Substitutions in a nanobody against a Deinococcus E2/UBC family protein

The starting design was a 122-residue nanobody, modelled against two helical stretches and the neighbouring loops of an E2/UBC family protein from Deinococcus. All structures and binding effects described here were computed, and none was measured.

Target sequence, possibly a single domain: MTAVTSPVDLECVALDAAFPGASTRSLGDGSVLITLPQVALPDGWNQSVTAVYFTAPVNYPLANPDCFWADPALRLSGGALPANTNLTPLPDPGGLSTEPHLWFSWHVHSWTPGRDTLLSYARVIERRFQERR

Starting nanobody: QVQLVESGGGLVQAGGSLRLSCAASGSSISTYVMGWYRQAPGKQRELVAVITRTGKIGYADSVEGRSTISSDNAKNTVYLQLSSLKPEDTAVYYCNAFRRRRGGGFLWEEYWGQGTQVTVSS

The two are predicted to dock like this:
Amino acid sequence: MTAVTSPVDLECVALDAAFPGASTRSLGDGSVLITLPQVALPDGWNQSVTAVYFTAPVNYPLANPDCFWADPALRLSGGALPANTNLTPLPDPGGLSTEPHLWFSWHVHSWTPGRDTLLSYARVIERRFQERR
Amino acid sequence: QVQLVESGGGLVQAGGSLRLSCAASGSSISTYVMGWYRQAPGKQRELVAVITRTGKIGYADSVEGRSTISSDNAKNTVYLQLSSLKPEDTAVYYCNAFRRRRGGGFLWEEYWGQGTQVTVSS
């Protein structure tokens, strides 16, 4: 199947309904930064919510989003860094904080362009947070 | 548990209009985000229009100004009115509904219809 050409902004309308406050900002390299400002966290984390950031790549949806950022201070409830994380700056922060954010190396196992969307990727992120490690 | 059934597709000449319907059963559409997608032969499925529970609406650039999504909660039905149809609008049109699972925390419900064919002749 060839890629769905739906614009990222349209998918953000659906995304905003599921994650209130979802927004997009075009980046200088042609990708789009998606911001989910208040993603709820389950028990096991040191916060009850976190902002989440990820990019839609230039040729989305043929290429999928990959890896994401959360609040700089997000940790497991005992204070440990979660598995497969690092502190790295957001890409092209604009008006956002320039401090390193908690970057998650979290990859989509399969991606079907047109069937998978920004919402399905946001659900992947929620599933990562269910793994309190 | 929710079933979605699309209707209103068919063969139409370029410049014509169609109203697609998505009748839902099993739950009220008022609790879902409702969307219309389409998939042309050899292409990926794409989002065409969306209407949220609060009435916020979005359209794909390809149909903006030529389409209207609406809902009728009394009939439990979502519509997509397409006008000024072009051969490029030829596709199977699918209705979609999603929401967070009520009482389920981080779980989701998502349902798709079987689709209705729209064919626009030149």

Numbering runs sequentially along each chain, without an antibody scheme. The nanobody's CDR2 lay along the target helix spanning Leu10 to Ala18, where binder Lys56 paired with Asp16. CDR3 reached across to the helix spanning Leu119 to Gln130, with binder Arg100 and Glu110 forming salt bridges to Glu126 and Arg123. Each step altered the working design, the best nanobody so far, and was compared with it.

The first step was Phe98→Trp, at a CDR3 residue resting on target Ala14 and Leu119. It was predicted to strengthen binding and became the working design. Tryptophan kept both contacts and added Ala18, so the larger ring probably covered more of the nonpolar surface between the helices.

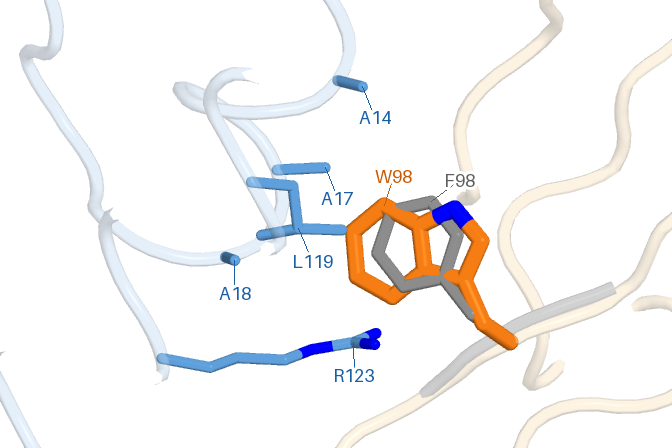
Phe98→Trp beside target Ala14, Ala18 and Leu119, with the old side chain gray, the new one orange and the target's residues blue. Only one of the repeated predictions is pictured each time, with dashes for its possible hydrogen bonds; a bond that most other predictions lack is treated as absent in the text.

Step two was Thr52→Arg/Lys56→Arg/Arg100→Lys. Thr52 lay against target Ala17, Lys56 met Val13 and Asp16, and Arg100 bonded to Glu126 and the Ala18 backbone. Predicted binding weakened greatly, and the variant was dropped. It could not be placed reliably on the target; perhaps a long, charged arginine did not fit where threonine had met alanine.

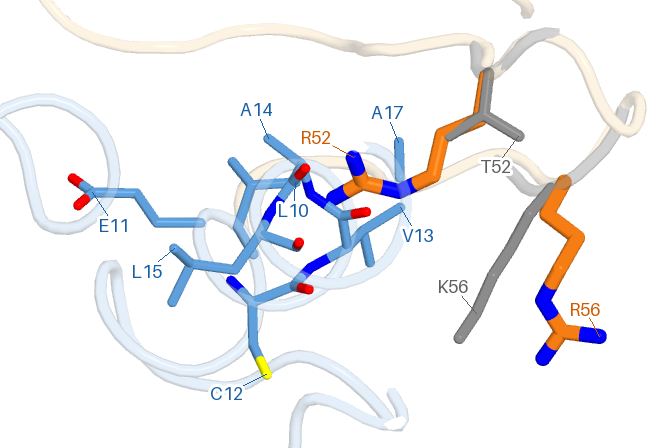
Thr52→Arg/Lys56→Arg overlaid on the earlier pose, near target Val13, Ala14 and Ala17.

Next came Tyr32→Asn/Arg53→Ser/Trp98→Asp. Tyr32 in CDR1 had no steady contact, Arg53 in CDR2 grazed target Ala17, and Trp98 covered Ala14, Ala18 and Leu119. The set was predicted to weaken binding sharply and was discarded. Asp98 kept Leu119 and paired with Arg123 but left both alanines, plausibly a poor trade, while Asn32 and Ser53 held no lasting contact.

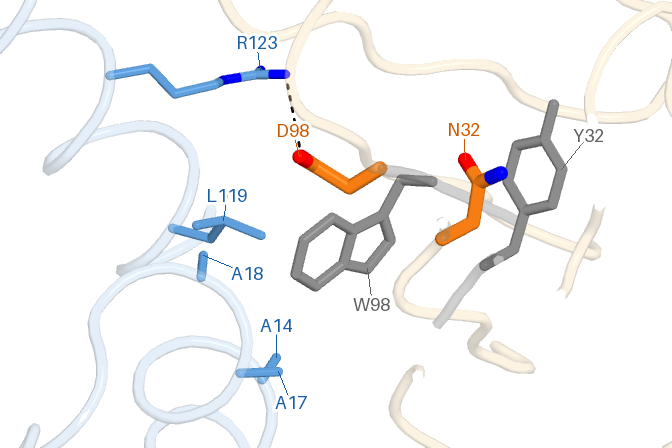
Trp98→Asp/Tyr32→Asn with target Ala14, Ala18, Leu119 and Arg123.

Step four, Tyr32→Asn/Phe106→Thr, combined the same CDR1 substitution with replacement of a CDR3 ring lying on target Ala40, Leu41, Pro42 and Gln130. Binding was predicted to weaken greatly, so the working design stood. No dependable complex emerged, possibly because threonine covered too little of that loop in this setting.

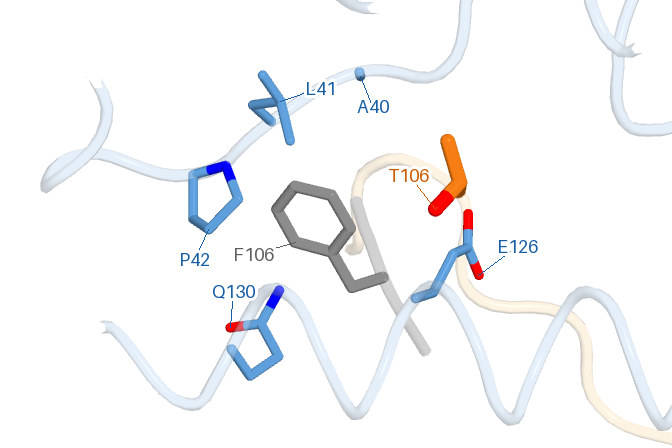
Phe106→Thr overlaid on the earlier pose, near target Ala40, Leu41, Pro42 and Gln130.

In Gly58→Val/Trp98→Gln/Phe106→Tyr, a CDR2 glycine that brushed target Leu10 and Val13 changed along with the rings on Leu119 and the Ala40 loop. This was predicted to weaken binding severely and was set aside. The placement was uncertain, and either added bulk at 58 or added polarity at 98 and 106 could have contributed.

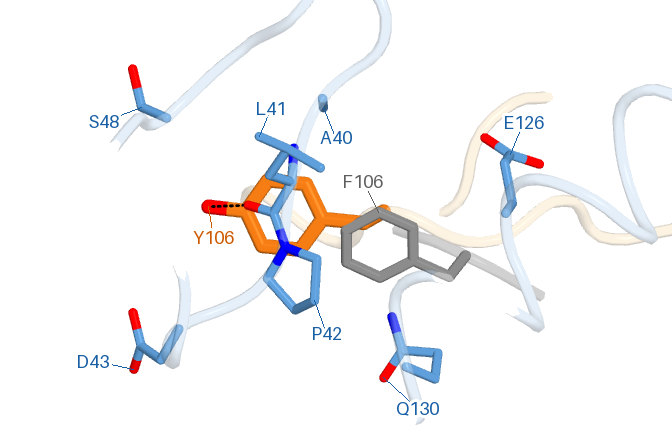
Phe106→Tyr with target Ala40, Leu41, Pro42 and Gln130.

Step six was Arg53→Ser/Arg100→Lys, changing the light touch on target Ala17 and the partner of Ala18 and Glu126. Predicted binding was essentially unchanged, and the working design stayed. Ser53 still grazed Ala17, while Lys100 kept the salt bridge and leaned on Ala18 without the hydrogen bond. Either positive side chain apparently served here, which points to positions 52 and 56 for the loss in step two.

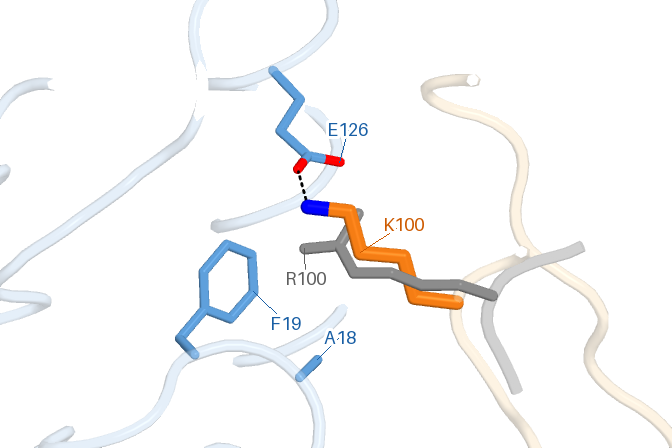
Arg100→Lys with target Ala18, Phe19 and Glu126.

Trp98→Phe/Phe106→Leu/Trp108→Phe then shrank three CDR3 aromatics. Besides the contacts already described for 98 and 106, Trp108 lay on target Ala18, Phe19 and Arg123 and hydrogen-bonded to Glu126. The combination was predicted to weaken binding heavily and was not kept. It had no trustworthy docking position; undoing the first step's gain may have been part of the cause.

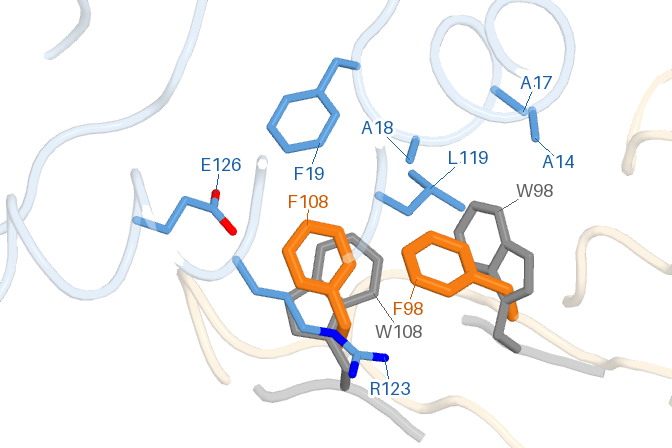
Trp108→Phe/Trp98→Phe with target Ala14, Ala18, Phe19, Leu119, Arg123 and Glu126.

Step eight was Tyr32→Asn/Phe106→Thr/Trp108→Leu, replacing the unengaged tyrosine, the ring on the target's Ala40 loop and the ring on Ala18, Phe19 and Arg123. It was predicted to strengthen binding, and all three substitutions were carried forward. Leu108 met Ala18, Phe19 and Leu119 and bonded through its backbone to Glu126, while Thr106 only skimmed the target. Binder Val33 and Val50 gained Ala14, Tyr37 gained Thr117, and Trp98 moved off the alanines. Only Leu108 separated this variant from step four, so in this setting the smaller side chain probably let the nanobody settle differently.

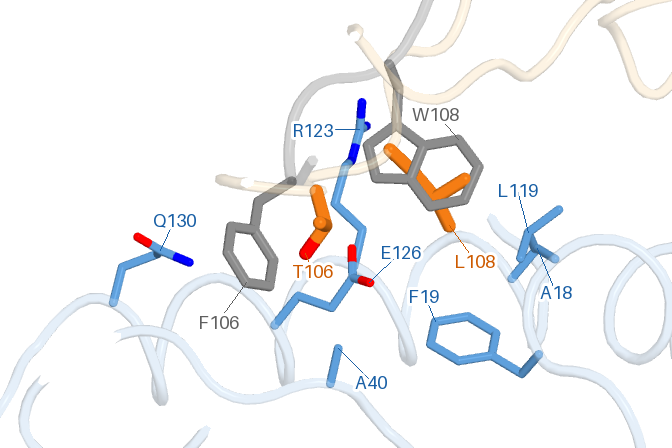
Trp108→Leu/Phe106→Thr with target Ala18, Phe19, Ala40, Leu119 and Glu126.

Val50→His/Ile57→Glu/Tyr59→Val followed in CDR2. Val50 sat on target Val13 and Ala14, Ile57 brushed Met1 and Thr2, and Tyr59 brushed Val4 and Leu10. A large weakening of binding was predicted, and the variant was dropped. No clear binding mode remained, perhaps because polar side chains now faced a mostly nonpolar surface.

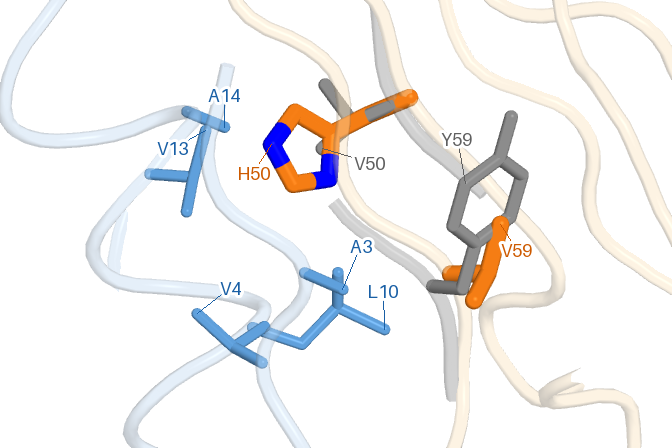
Val50→His/Tyr59→Val overlaid on the earlier pose, near target Val4, Leu10, Val13 and Ala14.

Step ten was Gly58→Arg/Trp98→Arg/Leu107→Gly. Gly58 grazed target Thr2, Val4 and Leu10, Trp98 now rested on Leu119, Ser120 and Arg123, and Leu107 in CDR3 lay along Glu126, Arg127 and Gln130. These were predicted to weaken binding greatly and were discarded. The complex was poorly defined; repulsion between Arg98 and target Arg123, and lost packing at 107, are both plausible causes.

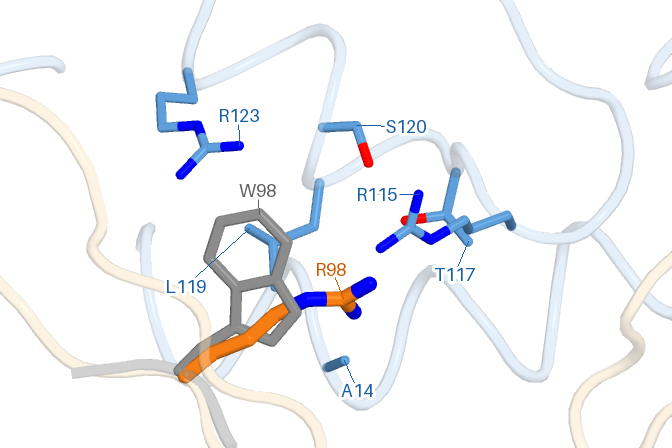
Trp98→Arg overlaid on the earlier pose, near target Leu119, Ser120 and Arg123.

Leu107→Ile was then tried alone, at the side chain against target Glu126, Arg127 and Gln130. Predicted binding weakened sharply, and leucine stayed. No reliable placement was found, and the contacts do not explain so large a response to so small a change.

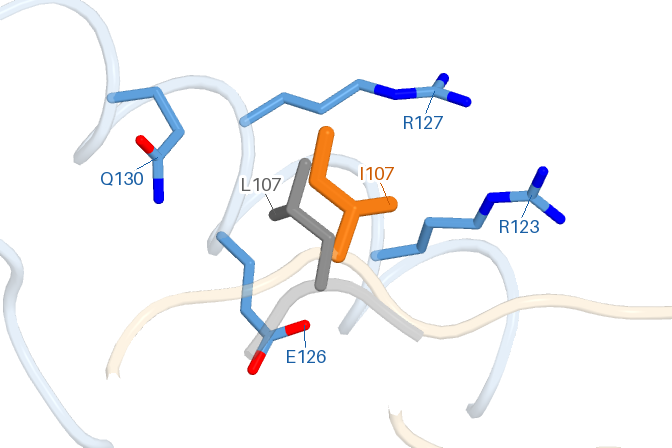
Leu107→Ile with target Arg123, Glu126, Arg127 and Gln130.

Step twelve, Gly58→Ser/Gly105→Asn/Glu109→Tyr, changed three marginal contacts: Gly58 near target Leu10, and CDR3 residues Gly105 near Gln130 and Glu109 near Arg123. It was predicted to weaken binding severely and was not retained. The arrangement was again uncertain, possibly because the glycines had allowed close approach or particular backbone turns.

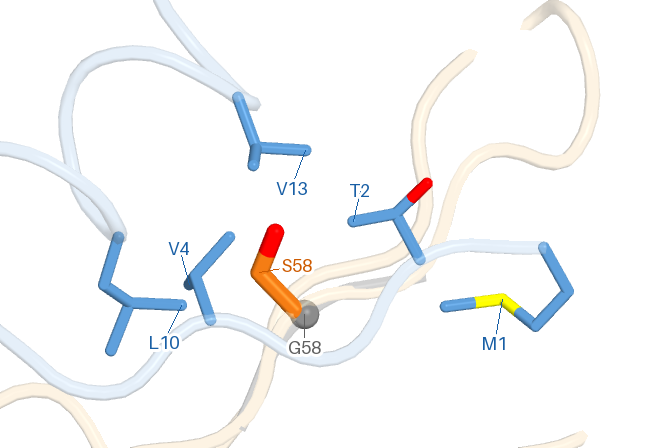
Gly58→Ser overlaid on the earlier pose, near target Thr2, Val4, Leu10 and Val13.

Trp98→Asp by itself removed the ring from target Leu119, Ser120 and Arg123. The prediction was for much weaker binding, so tryptophan remained. The nanobody had no convincing position on the target, suggesting that the ring's broad packing helped to anchor it.

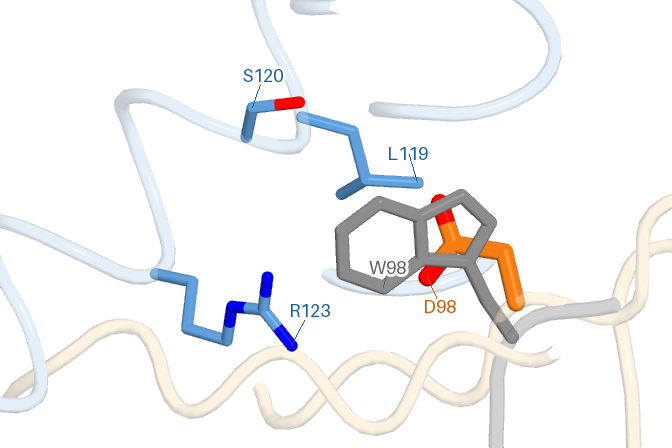
Trp98→Asp overlaid on the earlier pose, near target Leu119, Ser120 and Arg123.

Step fourteen was Thr31→Met/Leu107→Ile. Thr31 in CDR1 had no steady contact, and Leu107 lay on target Glu126, Arg127 and Gln130. The pair was predicted to strengthen binding and became the working design. Ile107 kept those contacts and added Arg123, probably using the nonpolar stems of these long side chains. Met31 was the only difference from step eleven, yet it held no lasting contact, so the interface does not explain its effect.

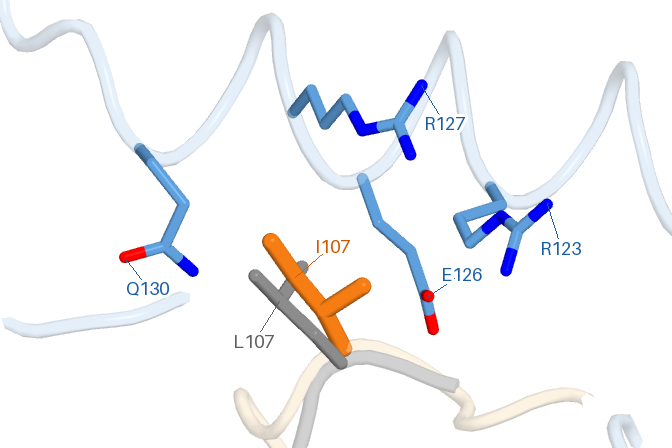
Leu107→Ile with target Arg123, Glu126, Arg127 and Gln130.

Ile57→Thr/Trp98→Asp altered a residue brushing target Met1, Thr2 and Val13, together with the ring on Leu119, Ser120 and Arg123. It was predicted to weaken binding and was set aside. Thr57 lost touch with the target. Asp98 retained Leu119 and paired with Arg123, but binder Ile107 left Arg123 and Leu108 left Phe19, so the ion pair seemingly cost packing nearby.

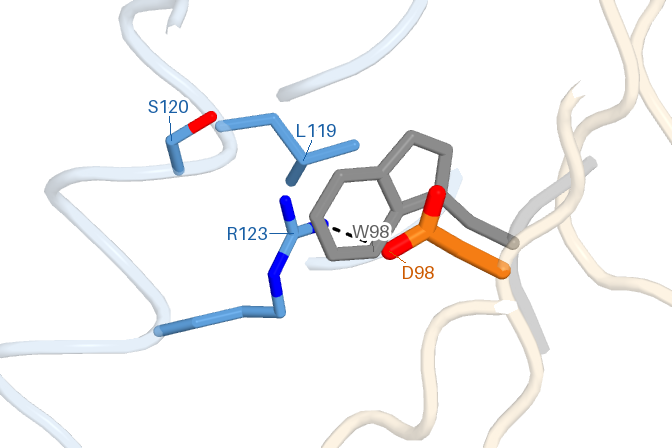
Trp98→Asp with target Leu119, Ser120 and Arg123.

Step sixteen was Gly58→Asp/Tyr59→Ala/Gly104→Leu. The first two lightly touched target Thr2 and Leu10, Tyr59 also reaching Val4, while Gly104 in CDR3 had no steady partner. Binding was predicted to weaken greatly, and the working design stood. No credible complex formed; aspartate may have been ill-suited near target Asp9 and Glu11, or position 58 may have lacked room for any side chain.

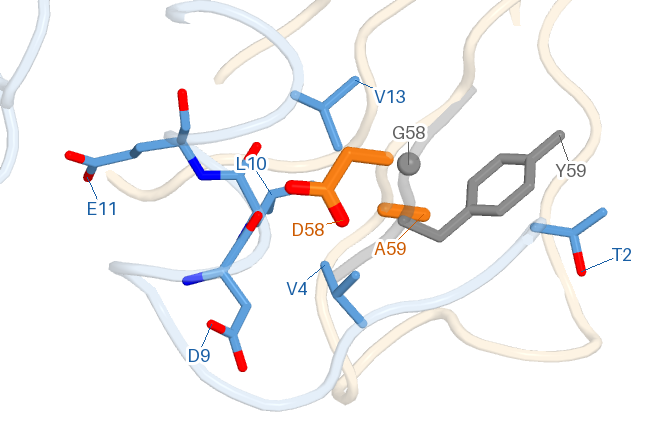
Gly58→Asp/Tyr59→Ala overlaid on the earlier pose, near target Thr2, Val4, Asp9, Leu10 and Glu11.

Trp98→Asp was then made alone in the design carrying Met31 and Ile107, where the ring still covered target Leu119, Ser120 and Arg123. It was predicted to weaken binding and was not kept. The salt bridge to Arg123 and the neighbouring losses of step fifteen recurred, so Thr57 was not needed to produce them. An exposed ion pair probably could not repay the lost aromatic surface.

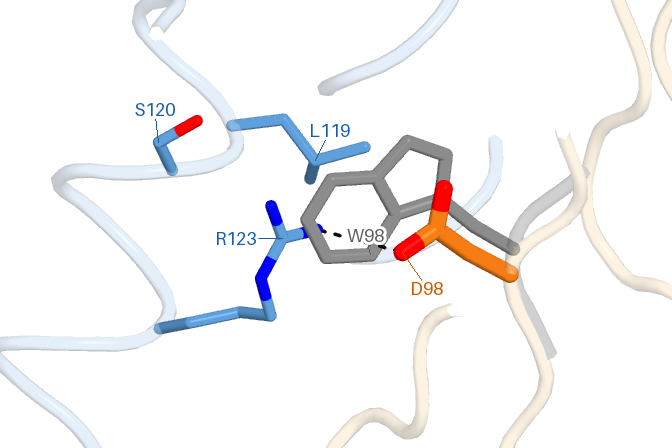
Trp98→Asp beside target Leu119, Ser120 and Arg123.

Step eighteen was Val33→Ala/Gly104→Asp/Gly105→Met. Val33 in CDR1 rested on target Ala14, Gly104 had no steady contact, and Gly105 skimmed Ala40 and Gln130. The set was predicted to weaken binding markedly and was dropped. Ala33 merely grazed Ala17, Met105 brushed Ala40, and Asp104 found no partner. Binder Trp98 shifted toward Ala17 and Ala18, and Ile107 lost Arg123 and Glu126, suggesting a loosened hold on that helix.

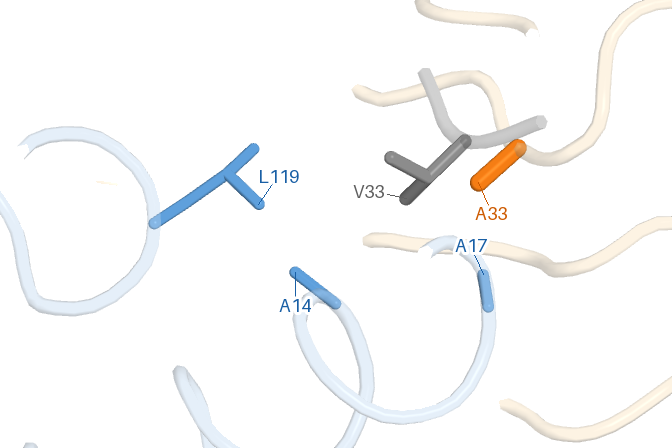
Val33→Ala with target Ala14, Ala17 and Leu119.

The best design overall came from step fourteen and differed from the start by Thr31→Met/Tyr32→Asn/Phe98→Trp/Phe106→Thr/Leu107→Ile/Trp108→Leu. It was predicted to bind far more strongly than the starting nanobody, with a confidently modelled interface in which Asn32 also hydrogen-bonded to the backbone of target Ala17.

Final nanobody: QVQLVESGGGLVQAGGSLRLSCAASGSSISMNVMGWYRQAPGKQRELVAVITRTGKIGYADSVEGRSTISSDNAKNTVYLQLSSLKPEDTAVYYCNAWRRRRGGGTILEEYWGQGTQVTVSS

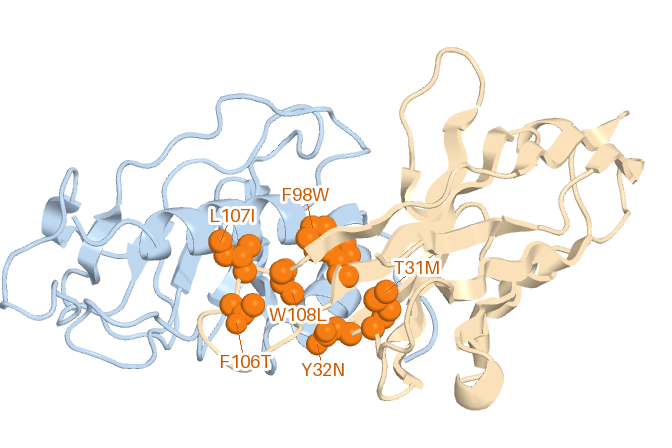
The whole final complex, with the target pale blue, the binder pale orange and side chains that differ from the start as orange spheres.

For this target, the predictions favor nonpolar packing across both helices, bordered by complementary charges. Binder position 98 did best with tryptophan against Leu119, Ser120 and Arg123. Leucine at 108 suited Ala18 and Phe19 in company with Asn32 and Thr106, and an aliphatic residue at 107 suited the stretch from Arg123 to Gln130, with isoleucine favored only alongside Met31. Compact Val33, Val50 and Thr52, with Leu47, covered the target's Leu10, Val13, Ala14 and Ala17. Around them, the favored design kept Lys56 opposite Asp16, Glu110 opposite Arg123, and a positive residue at 100, where arginine or lysine could meet Glu126.

The predictions argue against aspartate at 98, even when it pairs with Arg123. They also discourage bulky or polar replacements at 33, 50 and 52 less directly, since shrinking 33 and enlarging 50 or 52 were tested only in combinations, and the safest reading is to keep those residues as they are. The same caution applies to the glycines at 58, 104 and 105, whose replacement always accompanied large predicted losses but was never tested alone.